# Changing a nanobody against a Pseudomonas DUF1652 protein

The target is a DUF1652 domain-containing protein from Pseudomonas.

Target sequence: MALNHSEIERLFAKHMPICSCQAKSHDDGTTTLRFTHRDTHDTLTLDAMPDGQLQTERSIQRLCLTLEGEFTSLLARRDAPASRHG

Starting nanobody, numbered sequentially along the chain: DVQLVESGGGLVQAGGSLGLSCAASGTIPGDNTMGWYRQAPGKQREMVATSFYDNAKLYADSAKGRFTISRDNAKNTVYLQMNSLKPEDTAVYYCNYKRASEGLHVDEYWGQGTQVTVSS

Folding the sequences together gives this model.
């Protein structure tokens, strides 16, 4: 059984606590996830996530590992010294 | 070890379009993300767009509506179509590849970058 929106949102917030999550499912079997950074209020929107990737806590945890990196890249760095490709 | 090869950068006039591609080699089949970051002189590197293995996509606000990310999983290649380019899009664009392993570890790889210059 697919997780409902509230459980998906809760699991993202559990595993990526720097953000809140809003989930909206679509009739085509995908879900849009909107993440809002709790301190800066910057947003990122993940479109067309297949519902199959949102079925378990484990799959949501794996998504959070990559998404937290994307949020950190957008939000945490200002005029840091230049580095060689990362 | 994963290696990333970017191509498609160059000089274009404002309002123009440019397509980037990035091919990954040395990968293991399975879930991964591929995406594009950019860095202008004196600025922090910023995410532009990320494509998930299953074609879910993430866009920075500055790219939404103008840029389109896509991928070909059979070729392990990600593309960025950039339309309506503005001088502020001038930057070195870097390909990024991530793979989340079992547990809490993320392996991350970067390309060498390709210059995009948008003249006014």
């Amino acid at each position: 059984m697919a997780l409902n929106h509230s459980e998906i949102e809760r699991l993202f917030a559990k595993h990526m606590p720097i953000c809140s999550c809003q989930a909206k499912s679509h009739d085509d079997g995908t879900t849009t996830l909107r993440f809002t950074h709790r301190d800066t209020h910057d947003t990122l929107t993940l479109d067309a996530m297949p519902d199959g990737q949102l079925q378990t806590e484990r799959s949501i945890q794996r998504l959070c590992l990559t998404l937290e990196g994307e949020f950190t890249s957008l939000l945490a760095r200002r005029d840091a010294p230049a580095s060689r490709h990362g | 070890d994963v290696q990333l090869v970017e191509s498609g950068g160059g000089l274009v006039q404002a309002g123009g379009s440019l397509g980037l591609s990035c091919a990954a080699s040395g990968t293991i089949p399975g879930d991964n993300t591929m995406g594009w970051y950019r860095q202008a002189p004196g600025k922090q590197r910023e995410m532009v767009a990320t494509s998930f293995y299953d074609n879910a996509k993430l866009y920075a606000d500055s790219a939404k509506g103008r840029f389109t990310i896509s991928r070909d999983n059979a070729k392990n290649t990600v593309y960025l179509q950039m339309n309506s380019l503005k001088p502020e899009d001038t930057a070195v664009y870097y390909c990024n590849y991530k793979r989340a392993s079992e547990g809490l570890h993320v392996d991350e790889y970067w390309g060498q970058g390709t210059q995009v210059t948008v003249s006014s």

All structures and binding effects described here are computed predictions, and none is measured.

## Asp54→Asn and Ala56→Ser

What happens when the nanobody's CDR2 loop takes Asp54→Asn and Ala56→Ser? Asp54 touches target Pro50 and hydrogen-bonds to target Gln53, while Ala56 rests against target Met49.

The mutant ranks about level with the starting design, which remains the baseline. Asn54 keeps Pro50 but loses Gln53. Ser56 touches target Leu46 and Met49 and hydrogen-bonds to the backbone of target Asp47, Ala48 and Met49, so gains and losses may cancel.

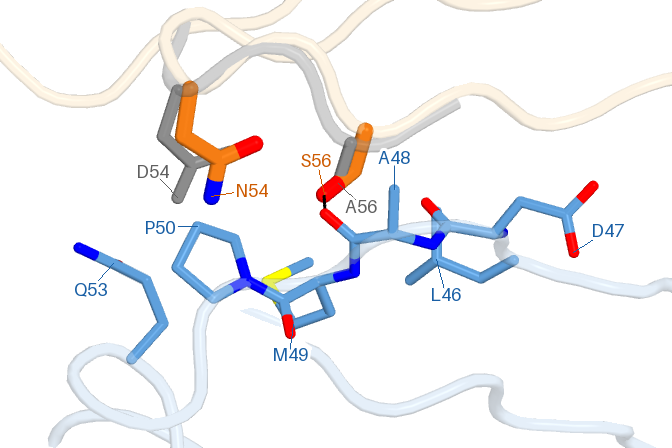
Asp54→Asn and Ala56→Ser near target Asp47, Met49, Pro50 and Gln53, with old side chains gray, new ones orange and target residues blue. Dashes in these pictures mark polar contacts in a single prediction; the text follows the consensus of the predictions, so the two can differ.

## Ala56→Asn and Ala100→Tyr

How does the nanobody fare with Ala56→Asn and Ala100→Tyr? Ala56 lies against target Met49, and Ala100 in CDR3 just grazes target Arg62, Leu65 and Thr66.

It ranks far lower, and the baseline stays. No reliable binding geometry emerges. Asparagine may crowd the space beside Met49, although this pair cannot separate the two changes.

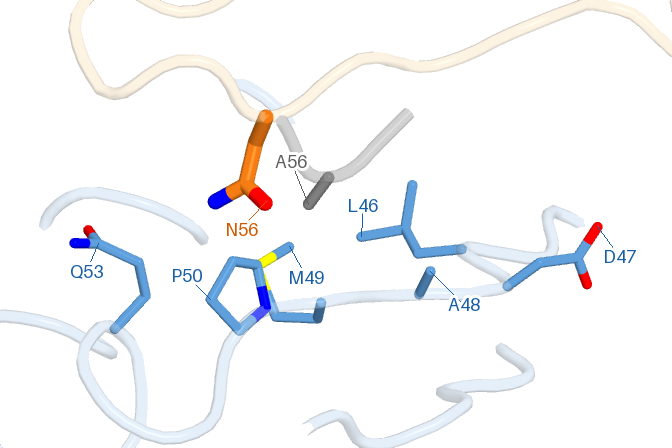
Ala56→Asn beside target Leu46, Asp47 and Met49.

## Lys98→Pro and Leu104→Phe

What follows from Lys98→Pro and Leu104→Phe in CDR3? Lys98 forms a salt bridge with target Glu70 and a hydrogen bond to the backbone of target Thr66. Leu104 brushes target Gln61 and Leu65.

The modelled interaction gets weaker, so neither change is kept. The nanobody's placement becomes uncertain. Proline can make neither of the lysine's bonds and restricts the backbone, which makes it a plausible cause.

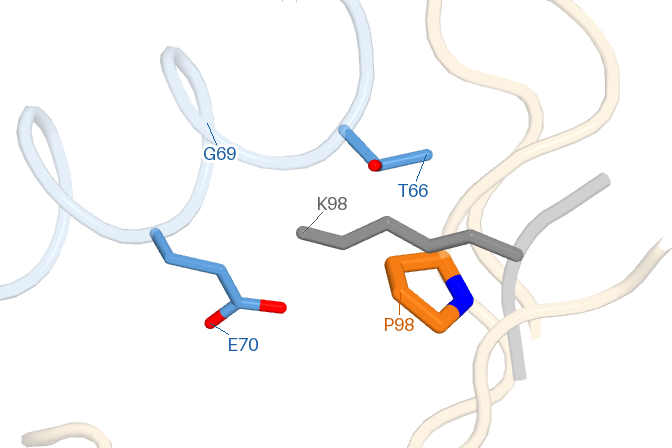
Lys98→Pro, laid onto the baseline's pose, near target Thr66, Gly69 and Glu70.

## Asp54→Tyr and Ala100→Tyr

What do two tyrosines, Asp54→Tyr and Ala100→Tyr, do? Asp54 meets target Pro50 and Gln53, while Ala100 has only glancing contact with target Arg62, Leu65 and Thr66.

This mutant ranks higher and becomes the baseline. Tyr54 gives up the hydrogen bond but lies against Met49, Pro50 and Gln53, and Tyr100 leans on Arg62. Both rings probably cover more target surface, though the credit cannot be divided. The result also points to Asn56 as the likelier problem in the earlier Tyr100 mutant.

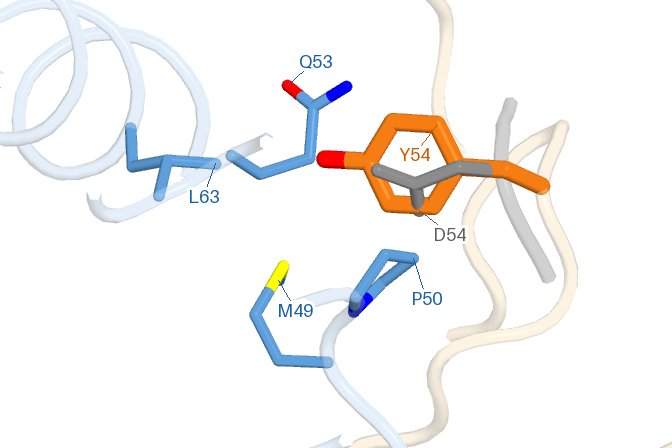
Asp54→Tyr among target Met49, Pro50, Gln53 and Leu63.

## Asp31→Ile and Leu104→Ile

Where do Asp31→Ile and Leu104→Ile take the design? Asp31 in CDR1 forms a salt bridge with target Arg62, and Leu104 now sits against target Gln61 and Leu65.

They take it lower in the ranking and are dropped. Ile31 has no lasting contact, and Ile104 only skims Leu65. Nanobody Tyr100 gains target Thr66, but nanobody Met47 and Thr50 lose target Glu70. Both the missing charge pair and the looser fit could contribute.

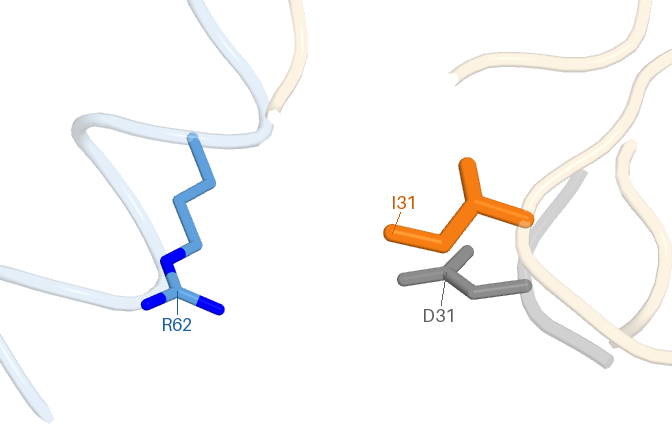
Asp31→Ile near target Arg62.

## Asn55→Leu and Ala56→Glu

What is the effect of Asn55→Leu and Ala56→Glu in CDR2? Asn55 lightly brushes target Ala48, and Ala56 touches target Met49.

The modelled interaction gets much weaker, leaving the baseline in place. The complex has no dependable arrangement. Glutamate would bring bulk and negative charge close to Met49 and target Asp47, a likely mismatch, but Leu55 may share the blame.

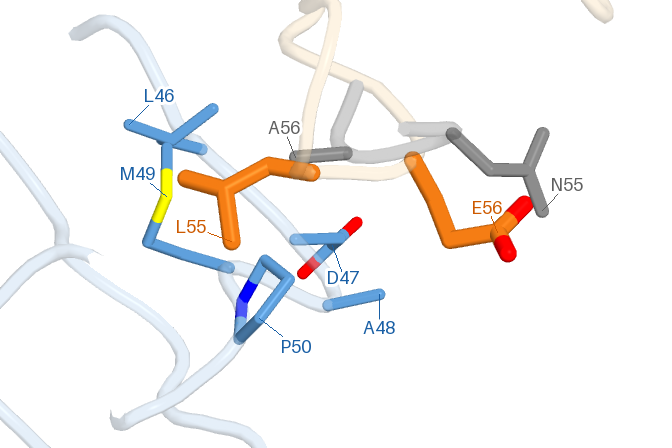
Asn55→Leu and Ala56→Glu, laid onto the baseline's pose, near target Asp47, Ala48 and Met49.

## Asp31→Ile and Tyr54→Ser

How does Asp31→Ile combine with Tyr54→Ser? The nanobody's Asp31 pairs with target Arg62, and its Tyr54 covers target Met49, Pro50 and Gln53.

The combination ranks far lower and is discarded. The prediction settles on no clear binding mode. Serine cannot cover what the ring does, and giving up a salt bridge at the same time may compound the loss.

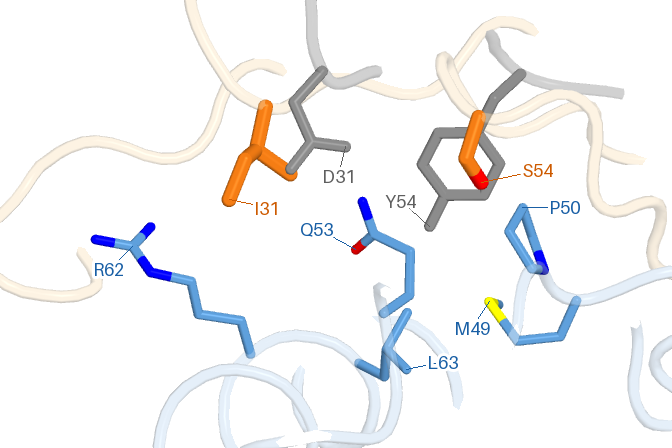
Asp31→Ile and Tyr54→Ser with target Met49, Pro50, Gln53 and Arg62.

## Ala56→Val and Lys57→Phe

What comes of Ala56→Val and Lys57→Phe in CDR2? Ala56 contacts target Met49, and the backbone of Lys57 hydrogen-bonds to that of target Asp47.

A weaker modelled interaction results, so the baseline holds. Val56 touches target Leu46 and Met49, while Phe57 only grazes Leu46 and lacks the backbone bond. The nanobody shifts: Tyr100 gains target Thr66, but Phe52 loses target Met49 and Leu63, and Tyr54 loses Met49. The added bulk may push CDR2 out of position.

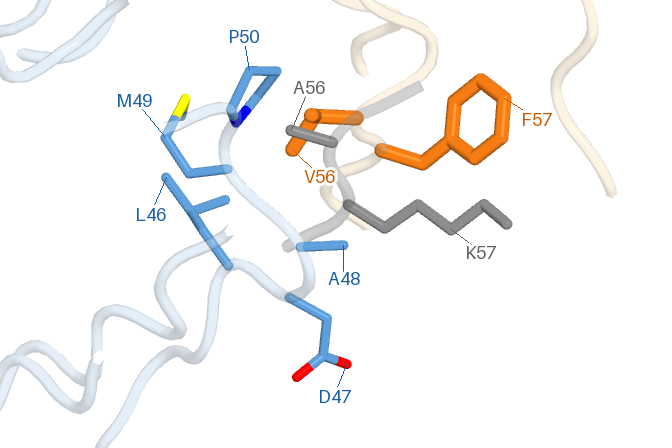
Ala56→Val and Lys57→Phe beside target Leu46, Asp47 and Met49.

## Tyr100→Ala and Leu104→Gly

What if CDR3 takes Tyr100→Ala and Leu104→Gly? Tyr100 rests on target Arg62, and Leu104 on target Gln61 and Leu65.

The mutant ranks lower and is not kept. Neither new residue holds a contact, presumably because both are too short to reach the target helix. Nanobody Tyr37 gains a hydrogen bond to target Glu70, but nanobody Met47 loses Glu70, and Phe52 loses target Met49 and Leu63.

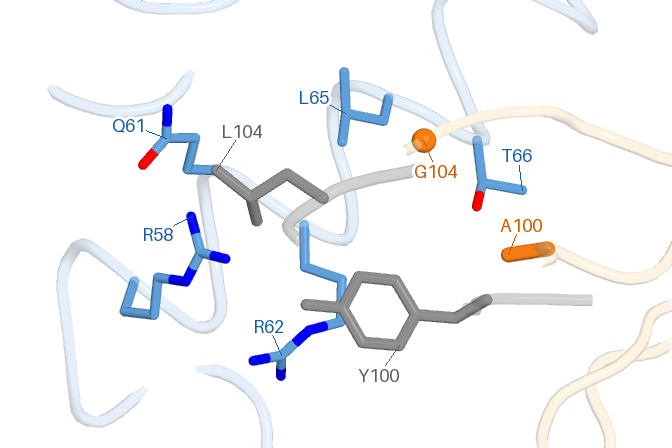
Tyr100→Ala and Leu104→Gly facing target Gln61, Arg62 and Leu65.

## Phe52→Met and Leu104→Glu

How does the interface respond to Phe52→Met and Leu104→Glu? Phe52 in CDR2 sits in a hydrophobic patch of target Leu46, Met49, Leu63 and Leu67. Leu104 meets target Gln61 and Leu65.

The modelled interaction is about the same, and the baseline is retained. Met52 touches target Leu46 and Thr66, and Glu104 keeps Leu65. Nanobody Thr50 loses target Glu70, and Lys98 loses its bond to target Thr66. In exchange, nanobody Tyr37 bonds to Glu70, Ala56 reaches Leu46, and Lys64 forms a salt bridge with target Asp47. Methionine seems large and hydrophobic enough to stand in, with these new contacts offsetting the losses.

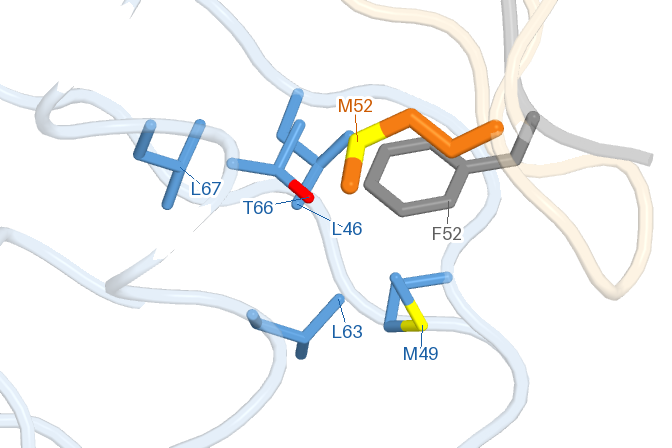
Phe52→Met among target Leu46, Met49, Leu63, Thr66 and Leu67.

## Phe52→Asn and Leu104→Phe

What about Phe52→Asn with Leu104→Phe? Again the nanobody's Phe52 starts among target Leu46, Met49, Leu63 and Leu67, and its Leu104 beside target Gln61 and Leu65.

This pair ranks lower and is set aside. Phe104 keeps the leucine's partners, but Asn52 only brushes Met49. The nanobody shifts, with the same gains at Tyr37 and Ala56 and losses at Thr50 and Lys98 as in the previous mutant. A small polar amide probably suits the hydrophobic patch poorly.

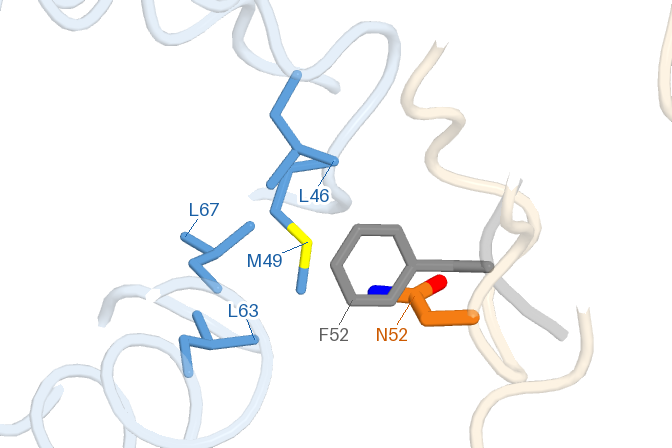
Phe52→Asn near target Leu46, Met49, Leu63 and Leu67.

## Ala56→Asp

What does Ala56→Asp do on its own? The nanobody's alanine sets its methyl group against target Met49.

The modelled interaction gets far weaker, and alanine stays. No trustworthy complex is predicted, and here a single change is responsible. The carboxylate probably fits badly in a tight space bordered by methionine, backbone carbonyls and the like-charged target Asp47.

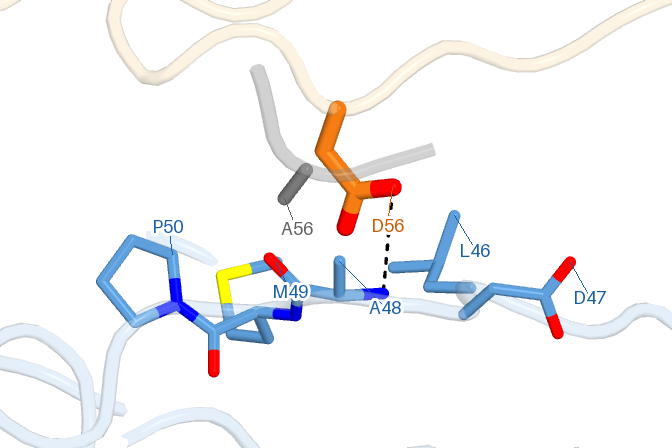
Ala56→Asp beside target Leu46, Asp47, Ala48 and Met49.

## Ala56→Val and Lys98→Asn

How do Ala56→Val and Lys98→Asn work together? Ala56 touches target Met49, while Lys98 bonds to target Glu70 and the backbone of target Thr66.

Together they rank much lower, and the baseline is unchanged. The nanobody cannot be placed with confidence. Valine may crowd CDR2, while asparagine lacks the reach and charge for the salt bridge.

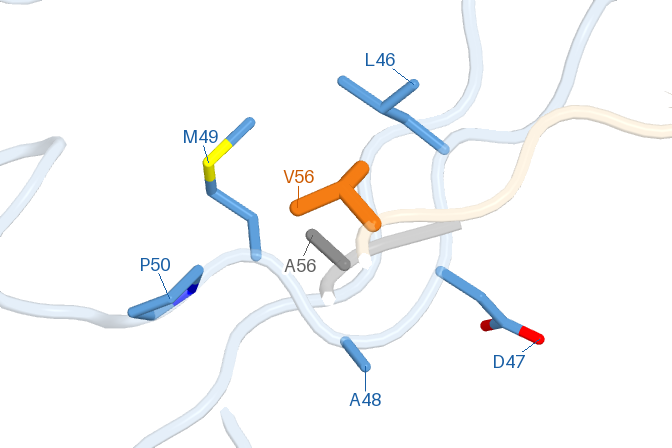
Ala56→Val beside target Leu46, Asp47 and Met49.

## Tyr100→Leu

What happens with Tyr100→Leu alone? This CDR3 tyrosine lies against target Arg62.

The modelled interaction gets stronger, and the mutant is the new baseline. Leu100 still contacts Arg62, perhaps fitting its aliphatic stem more neatly. Nanobody Lys64 gains a hydrogen bond to target Thr45 but nears the like-charged target Arg34. Nanobody Asp31 loses its salt bridge, and Val106 loses target Leu65. These mixed contacts do not clearly explain the gain.

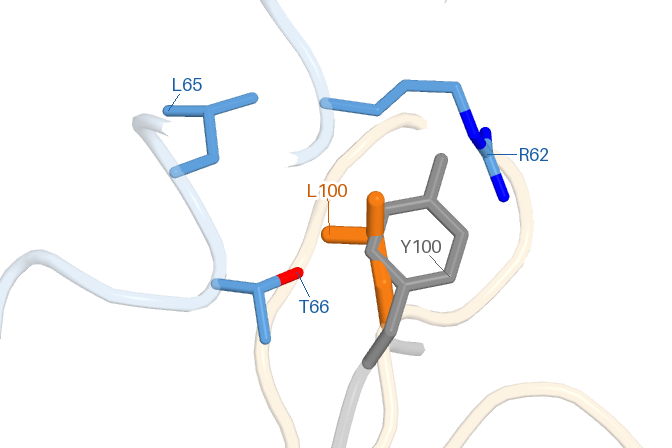
Tyr100→Leu near target Arg62, Leu65 and Thr66.

## Phe52→Pro and Leu100→Phe

Where do Phe52→Pro and Leu100→Phe leave the nanobody? Phe52 contacts target Leu46, Met49, Leu63 and Leu67, and Leu100 contacts target Arg62.

It ranks lower, so both changes are dropped. Pro52 keeps only Leu46 and Leu63, while Phe100 touches Arg62 and target Leu65. Nanobody Thr33, Tyr37 and Tyr53 gain contacts, but Tyr54 loses target Met49, Pro50 and Gln53. Proline may both underfill the patch and reshape CDR2.

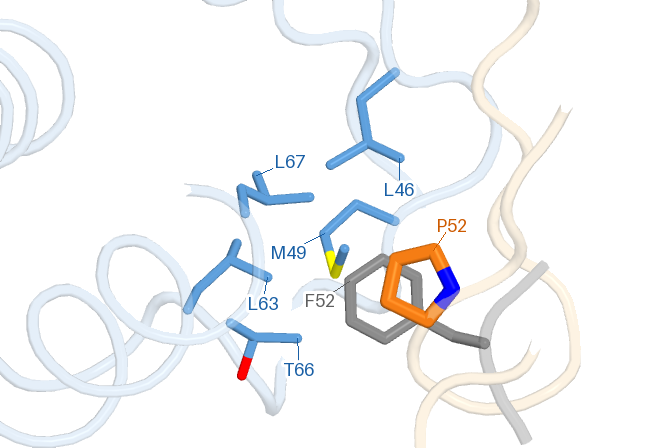
Phe52→Pro among target Leu46, Met49, Leu63 and Leu67.

## Ala56→Thr and Leu58→Gln

What results from Ala56→Thr and Leu58→Gln in CDR2? Ala56 meets target Met49, and Leu58 nestles against target Leu44, Leu46 and Glu70.

The modelled interaction is much weaker, and the baseline stands. The predicted docking is unreliable. Threonine is branched like valine and may be too wide, while glutamine puts a polar group among leucines.

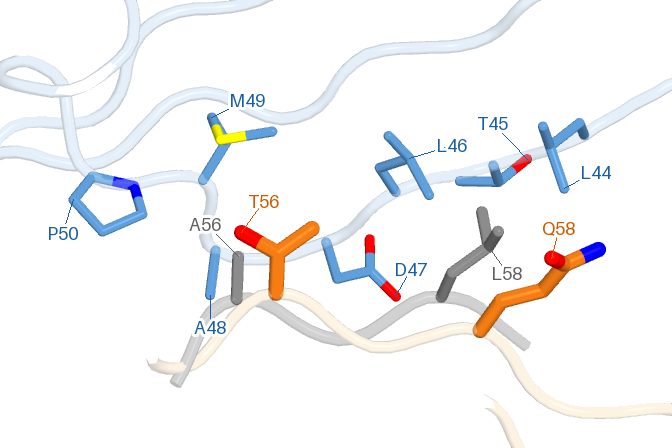
Ala56→Thr and Leu58→Gln along target Leu44, Thr45, Leu46 and Met49.

## Leu58→Arg

How does Leu58→Arg fare by itself? The nanobody's leucine sits by target Leu44 and Leu46, with the acidic Glu70 alongside.

The mutant ranks far lower, so leucine is kept. No convincing binding geometry remains. Although arginine could in principle pair with Glu70, the site appears to need a hydrophobic side chain, which also fits the glutamine result.

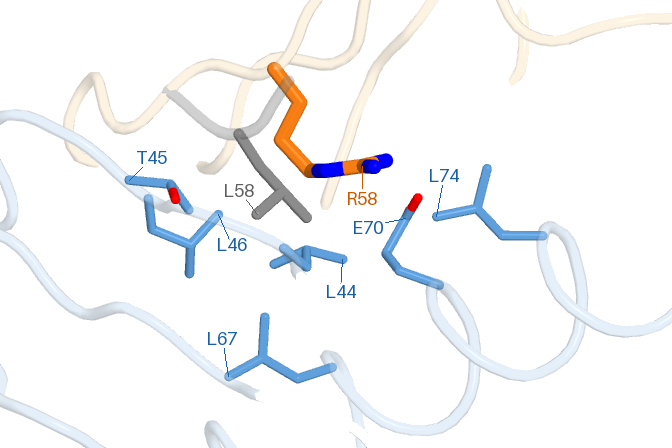
Leu58→Arg near target Leu44, Leu46, Leu67 and Glu70.

## Ser101→Thr and Gly103→Tyr

What do Ser101→Thr and Gly103→Tyr do in CDR3? Neither original residue has a lasting contact with the target.

The mutant ranks higher, and both changes are carried forward. The new residues also stay clear of the target, though framework Gln44 of the nanobody gains target Ala76. Direct contacts at the changed sites do not explain the result, but a less flexible loop is one possibility.

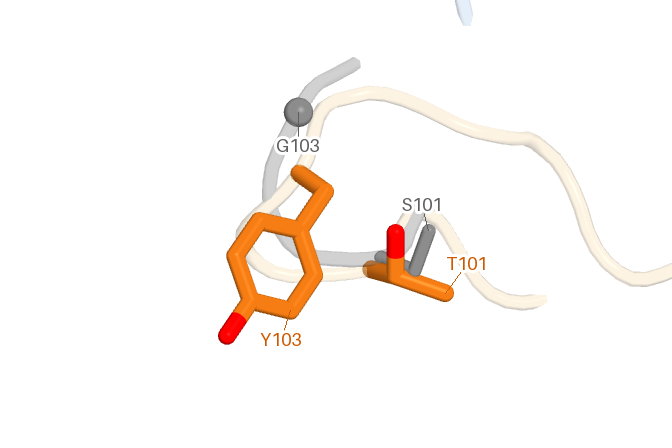
Ser101→Thr and Gly103→Tyr, with no target residue close enough to be drawn.

## What does this target want from a binder?

The best design overall carries Asp54→Tyr, Ala100→Leu, Ser101→Thr and Gly103→Tyr. It ranks far higher than the start, and its interface is predicted with confidence.

Final sequence: DVQLVESGGGLVQAGGSLGLSCAASGTIPGDNTMGWYRQAPGKQREMVATSFYYNAKLYADSAKGRFTISRDNAKNTVYLQMNSLKPEDTAVYYCNYKRLTEYLHVDEYWGQGTQVTVSS

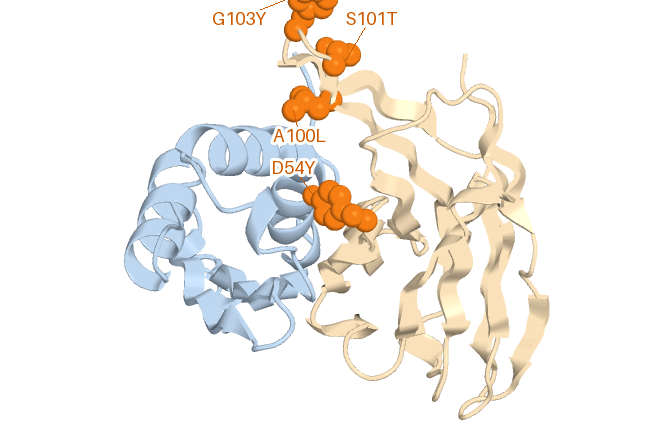
The whole final complex, with the target pale blue, the nanobody pale orange and side chains that differ from the start as orange spheres.

The predictions favor a closely fitted, largely hydrophobic CDR2. Position 52 suits a large nonpolar side chain, phenylalanine or possibly methionine, against the patch around target Leu46. Tyr54 covers target Met49, Pro50 and Gln53, and Leu58 sits among target Leu44, Leu46 and Leu67. Position 56 appears to need alanine or serine, since every mutant with something larger there ranks lower. The backbones of nanobody Lys57 and Tyr59 pair with those of target Asp47 and Thr45.

On the target's helical surface, the predictions favor keeping nanobody Lys98 paired with target Glu70, which nanobody Thr50 also hydrogen-bonds. Leucine is preferred to tyrosine at position 100, against target Arg62. Leu104 meets target Leu65, though its role is never isolated. The framework adds contacts, including a salt bridge from nanobody Glu46 to target Arg77, and Thr101 with Tyr103 seems to help indirectly.

The clearest things to avoid, each predicted from a single change, are aspartate at nanobody position 56 and arginine at 58. Paired changes also argue against asparagine or proline at 52, serine at 54, isoleucine at 31, and replacing Lys98.